The site on this Rrf2 family transcriptional regulator from Lachnospiraceae poses a problem of mixed chemistry. Leucine, isoleucine and phenylalanine side chains lie among acidic and basic ones, so a binder has to cover nonpolar surface while accommodating the charges around it. All complexes here are computer models, and every binding outcome is a prediction drawn from them.

Target sequence: MITNETDYAIRIIRALEDGQVHSVKVLCEEENIPLKFAYKILGKLRDAGIVSSTSGVHGGSRLIGDLRQFTLLDLMGILENRSELRKCLTPGYRCDWKDKKNCSCQVQEGLLKIQKKIDRELSRYTIYDLLHGNPDLKE

Starting minibinder, 77 residues: SMLLFRIALFRAERAIERGEPDAAERLRRLREEYRRERRERARSDPAWRRIRRLYRRFLRRYRGELRRNPELRRVLQ

Modelled complex:
């Protein structure tokens, strides 16, 4: 559910919170993030308008998005990280078991109810709230 | 902003995909963010072109759901 990619994205955002341009290499050393993975995540954050990039010897990344405007669920969606408990809850999924039985899946219905509760919880806090109201997320 | 548009886009996609009761409200918000960006950005702005492409892709991807649901169709009119 919370992937390594989502965890690294939160670390990157925290490191950029001062609004200053940070060298990606230095940021990765300080935050213990594999450099290649950081560039992938920064690309997604840039495309969503959360960070901006500058080139050159003094280049890097800086935070430009308002962390009070989006939640953990929104961030996971921007990173294309799924929150579904099982693959069968993904829209457009076709269950081989249901197709062969030509019937509904009681397990899917139960898991969907649980998924809605999980989505509600993932939407309760902005990224700002997570960074300032939950200091133990680094586990 | 690009961020507000992307948030509205994701929330609309999820609400429509899951058949949530607030799907029409999420679609209204997305349409409003799209119209705001159209008003505020120069036509030559690469970000505007990206927003327009994403919005058109969204409309194509969910065309079936949008056509089948009168409440959603009304939002787009």
């Amino acid at each position: 559910m919370i992937t390594n990619e989502t965890d690294y994205a939160i670390r990157i955002i925290r490191a950029l919170e001062d609004g200053q341009v940070h060298s990606v290499k230095v940021l990765c050393e300080e935050e213990n993030i594999p450099l290649k993975f950081a560039y992938k995540i920064l690309g997604k954050l840039r495309d969503a308008g959360i960070v901006s990039s500058t080139s050159g010897v003094h280049g890097g990344s800086r935070l430009i998005g308002d962390l009070r405007q989006f939640t953990l669920l929104d961030l996971m969606g921007i990173l294309e990280n799924r929150s579904e408990l099982r693959k069968c809850l993904t829209p457009g999924y076709r269950c081989d078991w249901k197709d062969k039985k030509n019937c509904s899946c009681q397990v899917q219905e139960g898991l969907l109810k649980i998924q809605k509760k999980i989505d509600r919880e993932l939407s309760r806090y902005t990224i700002y709230d997570l960074l300032h109201g939950n200091p133990d997320l680094k586990e | 902003s690009m961020l507000l548009f992307r948030i509205a886009l994701f929330r609309a996609e999820r609400a429509i995909e899951r058949g949530e009761p607030d799907a029409a409200e999420r679609l209204r918000r997305l349409r409003e963010e799209y119209r705001r960006e159209r008003r505020e950005r120069a036509r030559s702005d690469p970000a505007w072109r990206r927003i327009r492409r994403l919005y058109r892709r969204f409309l194509r991807r969910y065309r079936g759901e949008l056509r089948r649901n009168p409440e959603l169709r009304r939002v787009l009119q």

The binder meets the target mainly through its first helix. Swaps always refer to the binder, and each design is built on, and compared with, the best design so far.

## Design 1: L4R

Binder L4, in the first helix, only grazes target Q69. The calculation strongly disfavors arginine here. No reliable pose emerges, and so light an original contact does little to explain why.

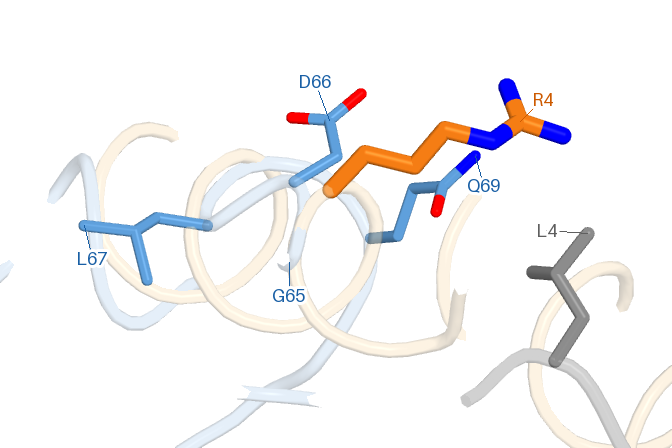
L4R is overlaid on the earlier pose near target D66 and Q69, with the old side chain gray, the new one orange and target residues blue. In every panel, a dashed line is a polar contact in that particular model; some don't hold up in repeat predictions, and the text doesn't count them.

## Design 2: L3R, R14I

Binder L3 nestles against target I50, G65 and F70, and its backbone hydrogen-bonds to that of A48. R14 rests on target L73. The pair scores far below the start, with no dependable pose. A charge in the nonpolar surroundings of position 3 is a plausible cause, though R14I may contribute.

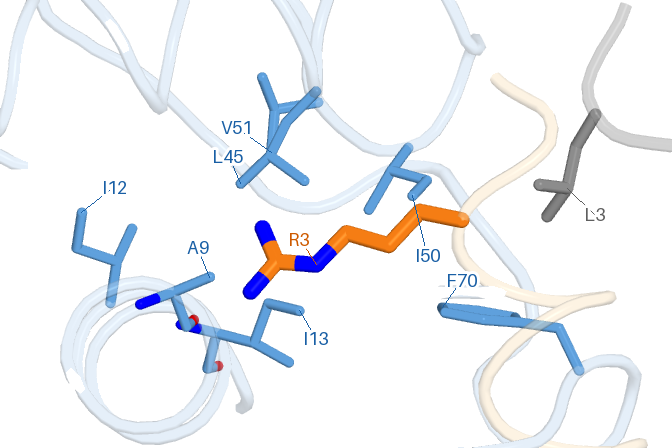
L3R is overlaid on the earlier pose near target I50 and F70.

## Design 3: L3E, R6K, E17V, R18K

Besides L3, these swaps replace R6, which brushes target D47 and A48; E17, which lies on target P91; and R18, which forms salt bridges with target E84 and D119. The predicted effect is strongly negative, and the binder's placement is uncertain. Charge at position 3 is again suspect, but the swaps cannot be separated.

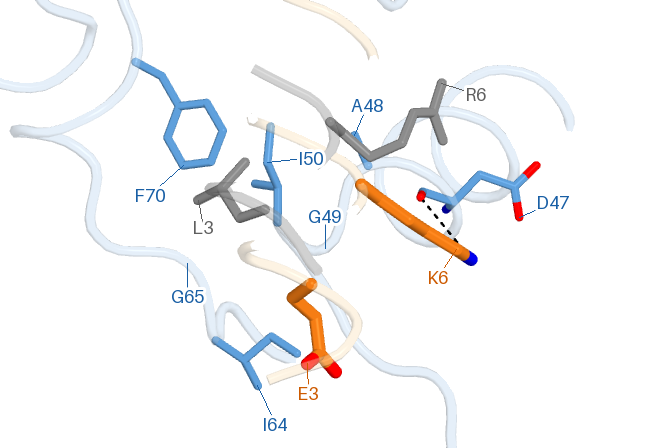
L3E and R6K are shown with target D47, A48, I50 and F70.

## Design 4: F10I

Binder F10, midway along the first helix, lies across target L73, D74 and G77. Isoleucine is predicted to be beneficial, and this becomes the best design so far. I10 contacts target G77 and I78, while binder R18 gains a hydrogen bond to target S83. The smaller, branched side chain may let the helix settle differently while keeping the contact nonpolar.

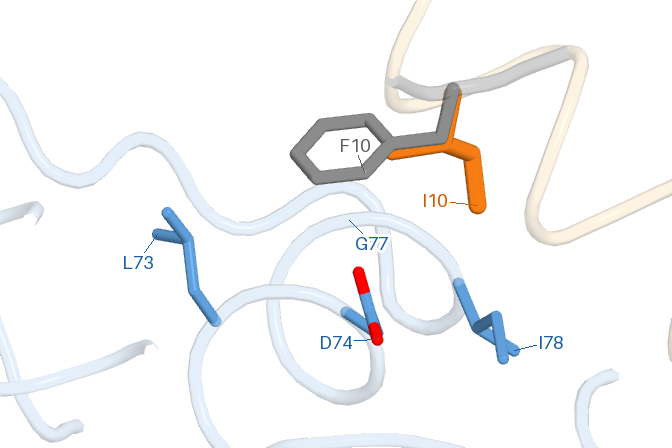
F10I is shown with target L73, D74, G77 and I78.

## Design 5: L3I, R6Y, R14Y, R18E

L3 occupies its nonpolar patch, R6 sits on target A48, R14 on L73, and R18 engages S83, E84 and D119. The combination ranks far worse. I3 keeps the side-chain contacts but loses the backbone bond to target A48. Y6 covers target D47, A48 and I78, Y14 hydrogen-bonds to D119, and E18 turns to R86. Losing the backbone bond and reversing a charge beside acidic partners could both be costly.

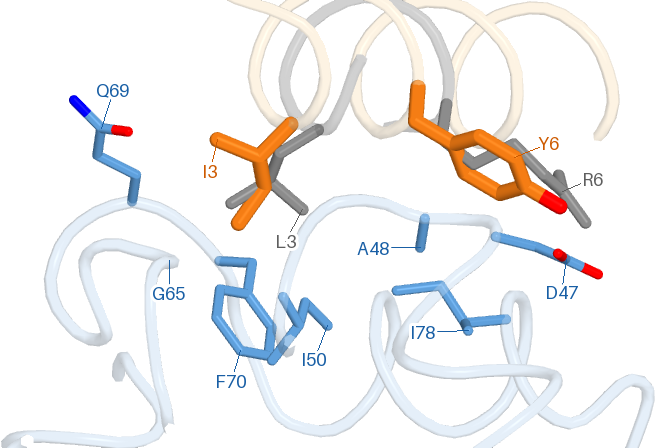
L3I and R6Y are shown with target A48, I50, F70 and I78.

## Design 6: R11N, R18A

Binder R11 pairs with target D74, and R18 with E84 and D119. This design scores far below the best so far and yields no trustworthy pose. Neither replacement can form a salt bridge, so the helix probably loses polar anchoring.

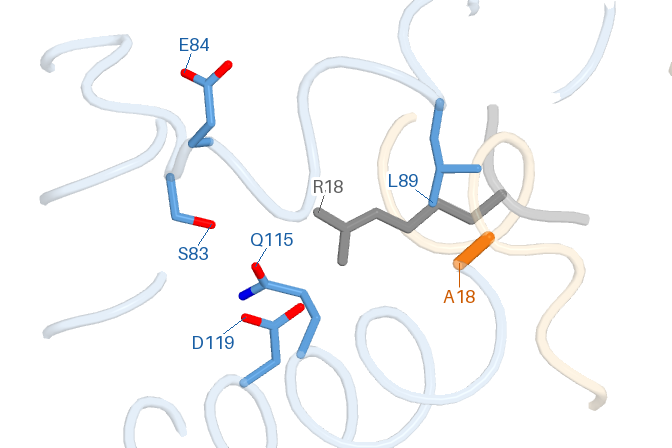
R18A is shown with target S83, E84 and D119.

## Design 7: I10F, E33Q, R61E, L66I

I10 touches target G77 and I78, while E33 in the second helix and R61 and L66 in the third have no lasting target contact. The set is predicted to be strongly deleterious. F10 returns to target L73, D74 and G77, the pose shifts, and R18 loses its bond to target S83. Undoing design 4 may account for some of this; the other swaps make no steady contacts that explain it.

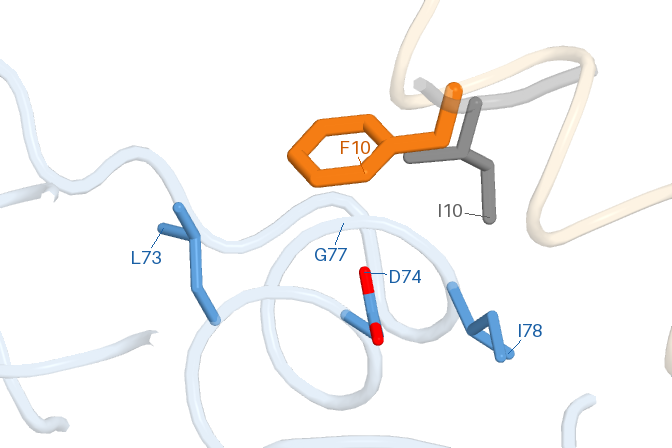
I10F is shown with target L73, D74, G77 and I78.

## Design 8: R6Q, I10H

R6 leans on target A48, and I10 on G77 and I78. The calculation disfavors the pair. Both replacements keep those contacts, and H10 adds a hydrogen bond to the backbone of target G77, but binder L3 loses touch with target G65. The new bond may not repay the cost of burying a polar ring.

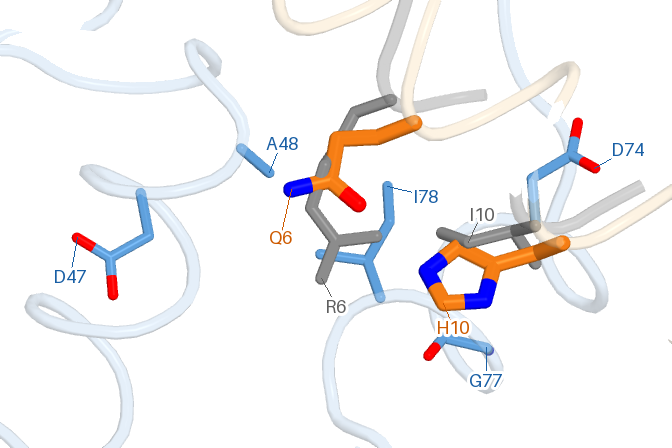
I10H and R6Q are shown with target A48, G77 and I78.

## Design 9: I7V, I10F, R18Y, L54R

I7 contacts target F70, I10 contacts G77 and I78, and R18 holds S83, E84 and D119. L54, in the third helix, has no steady partner. The predicted effect is positive, and all four swaps are carried forward.

V7 now meets target D74, and F10 regains its original contacts. Y18 packs against target L112 and K116, hydrogen-bonds to E84 and makes a backbone hydrogen bond with K116. Binder R54 and R6 form salt bridges with target D47, while R14 picks up S83 and D119. Tyrosine's mix of ring and hydroxyl, and more positive charge around D47, are plausible gains, though neither is isolated. Phenylalanine at position 10 is evidently acceptable in this setting.

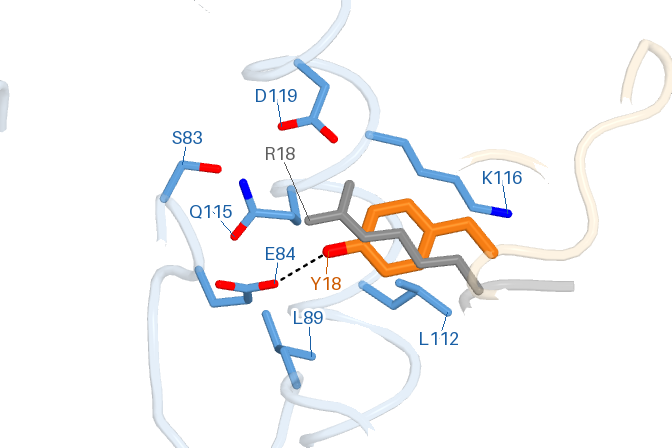
R18Y is shown with target E84, L112, K116 and D119.

## Design 10: F10Y, E17F

F10 spans target L73, D74 and G77, and E17 touches P91. The pair is predicted to be neutral and is not kept. Y10 preserves the contacts, and F17 spreads over target L89, T90 and P91. Binder Y18 trades its hydrogen bond to target E84 for one to the L89 backbone, and R14 loses S83, so gains and losses may cancel.

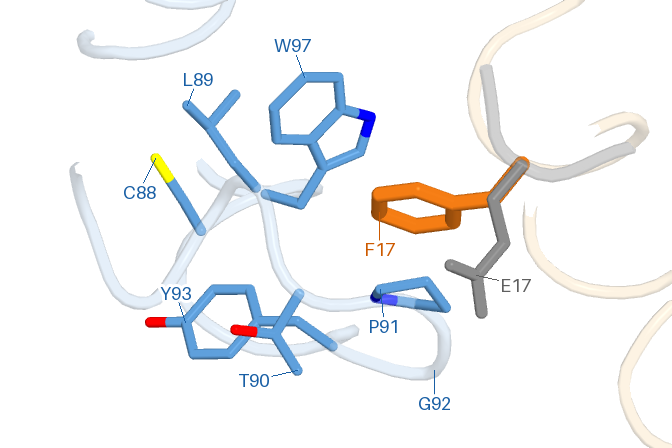
E17F is shown with target L89, T90 and P91.

## Design 11: R14Y, E20M

R14 contacts target L73, S83, E84 and D119, but also sits near the like charge of R82. E20, in the loop after the first helix, skims target K116. This design ranks better and becomes the best so far. Y14 lies against target D119 and hydrogen-bonds to it, while M20 has no steady partner. Tyrosine may help by keeping a polar link without repelling R82. The same swap appears in design 5, so its company seems to matter.

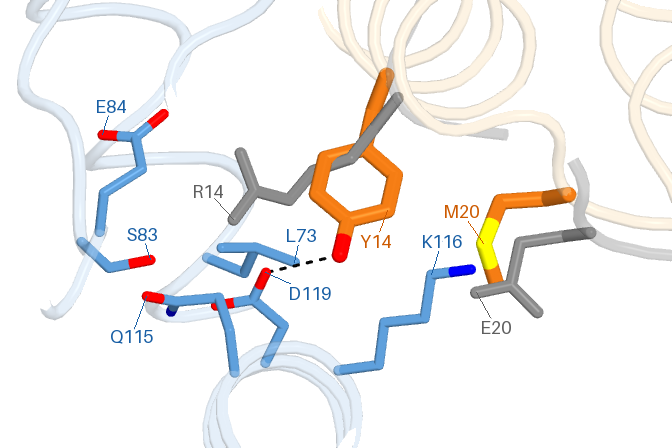
R14Y and E20M are shown with target L73, K116 and D119.

## Design 12: R38E

R38, in the binder's second helix, makes no persistent target contact. Reversing its charge leaves the prediction essentially unchanged, and the swap is dropped. E38 finds no partner either, as expected away from the interface.

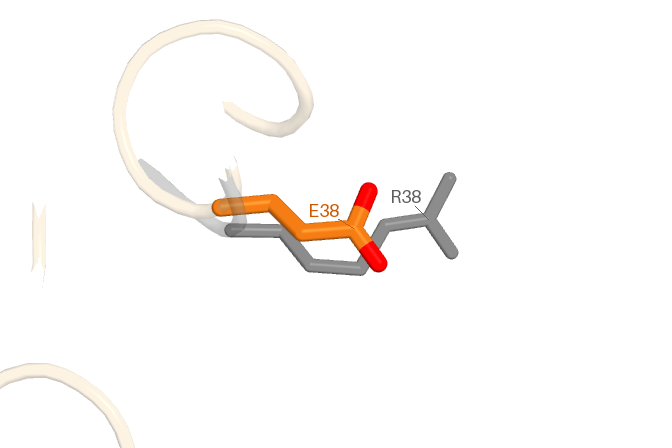
R38E is shown with no target residue close enough to draw.

## Design 13: R6Q, M20K

R6 now forms a salt bridge with target D47 and touches A48; M20 has no regular contact. The result scores below the best so far. Q6 keeps only A48, K20 finds no partner, and binder R50 and R54 also lose their bridges to target D47. The arginines may work as a cluster that depends on R6.

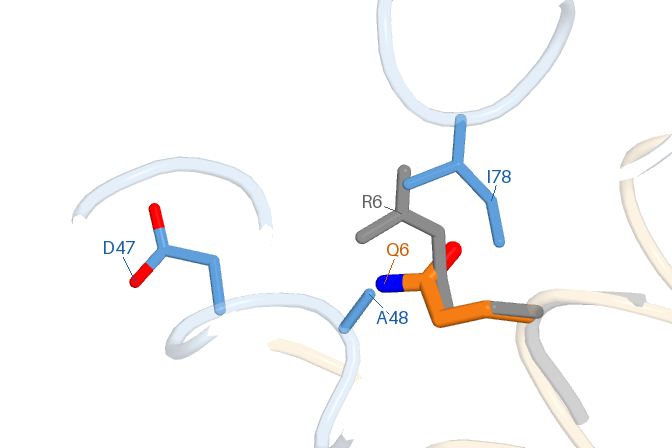
R6Q is shown with target D47, A48 and I78.

## Design 14: Y14L, M20E, A42R, A47V

Y14 bonds to target D119, whereas binder M20, A42 in a loop and A47 in the third helix lack steady contacts. The calculation disfavors this set. L14 moves to target L73, E20 pairs with K116, and binder Y18 takes up D119, while R42 and V47 stay unengaged. The new contacts may not make up for losing Y14.

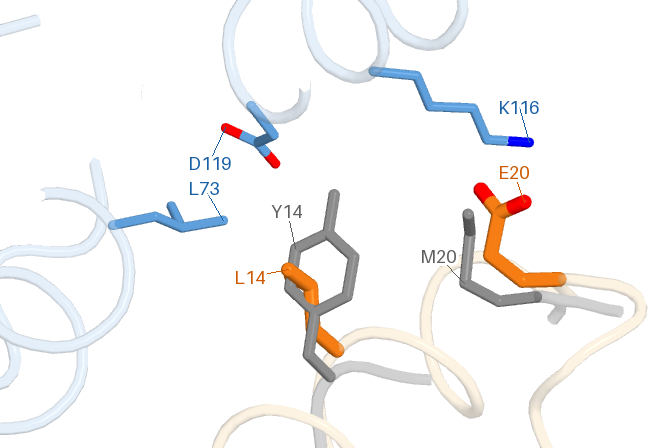
Y14L and M20E are shown with target L73, K116 and D119.

## Design 15: Y14L

Here Y14, with its packing and hydrogen bond to target D119, is replaced alone. The predicted effect is negative. L14 makes only glancing contact with target L73, R82 and D119, suggesting that tyrosine's reach and hydroxyl both count.

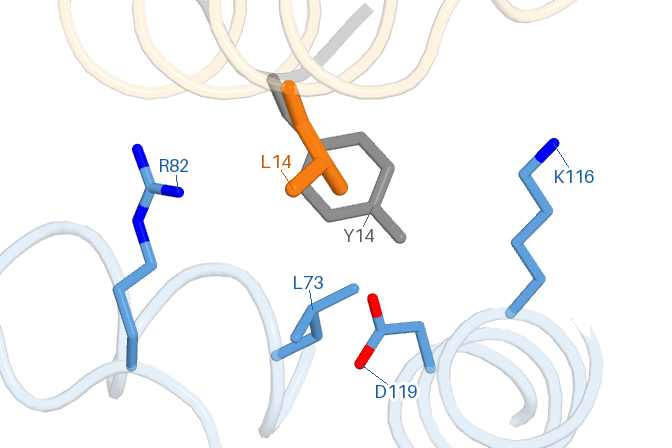
Y14L is shown with target L73, R82 and D119.

## Design 16: F10N, R50Y

F10 covers target L73, D74 and G77, and binder R50, in the third helix, pairs with target D47. The design ranks far worse. N10 and Y50 hardly reach the target, and binder R6 and R54 lose their bridges to D47. Lost central packing and a disrupted arginine cluster probably both contribute.

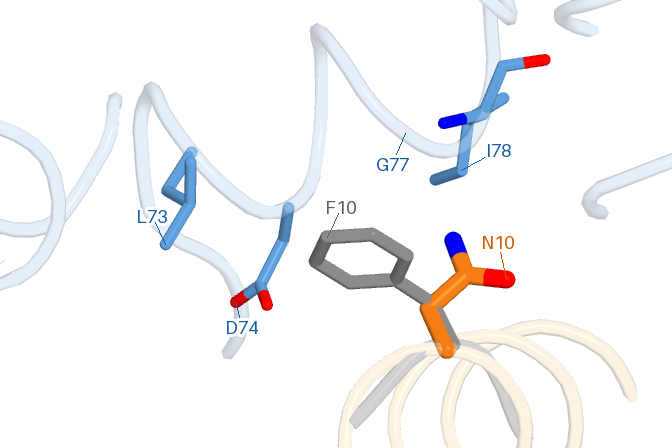
F10N is shown with target L73, D74, G77 and I78.

## Design 17: M2T, M20W

M2, just before the first helix, rests on target A48 and G49, while M20 has no fixed partner. These swaps are predicted to be deleterious. T2 keeps the same neighbors, W20 reaches target K116, and binder Y14 adds a hydrogen bond to target S83. The contacts do not explain the decline.

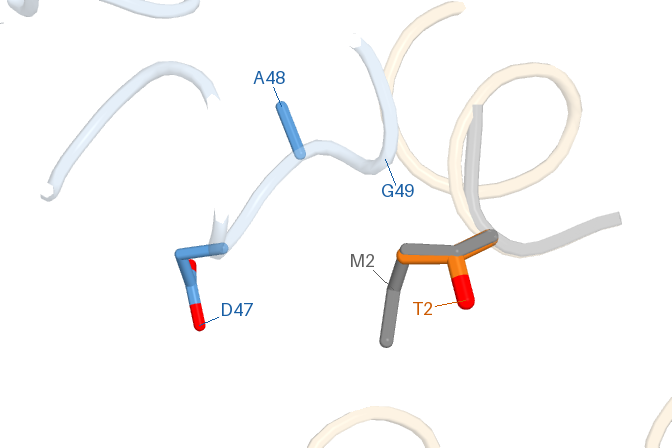
M2T is shown with target D47, A48 and G49.

## What the target wants

The best overall is design 11, which the calculation ranks far above the start, with a confidently modeled interface. It carries I7V, R14Y, R18Y, E20M and L54R, with position 10 back at phenylalanine.

Final sequence: SMLLFRVALFRAEYAIEYGMPDAAERLRRLREEYRRERRERARSDPAWRRIRRRYRRFLRRYRGELRRNPELRRVLQ

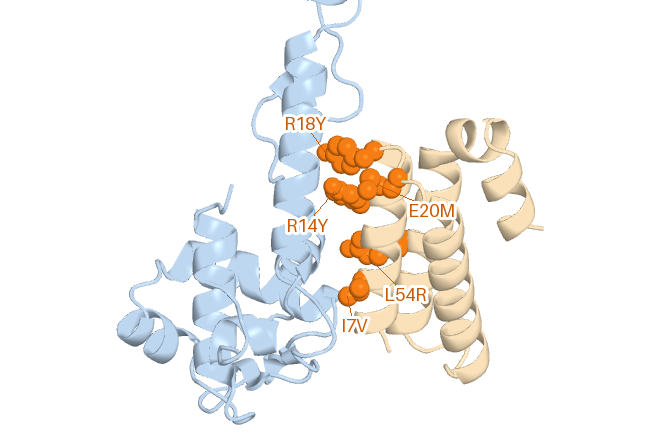
The final complex shows the target in pale blue and the binder in pale orange, with side chains that differ from the start as orange spheres.

The predictions favor a first helix that starts with nonpolar side chains: M2 on target A48 and G49, L3 against I50 and F70 with its backbone bonded to A48, and L4 beside Q69. Position 10 suits a substantial hydrophobic residue over target G77, with phenylalanine or isoleucine depending on context. Farther along, tyrosines serve the mixed surface, Y14 at target D119 and Y18 between E84, L112 and K116. Arginines answer the remaining acids, R11 at target D74 and R6, R50 and R54 around D47.

The calculations argue against charge at positions 3 and 4, a small polar residue at 10, leucine at 14, and removing the arginines that face D47 or D74. Only the warnings at positions 4 and 14 rest on single swaps; the others are inferred from combinations.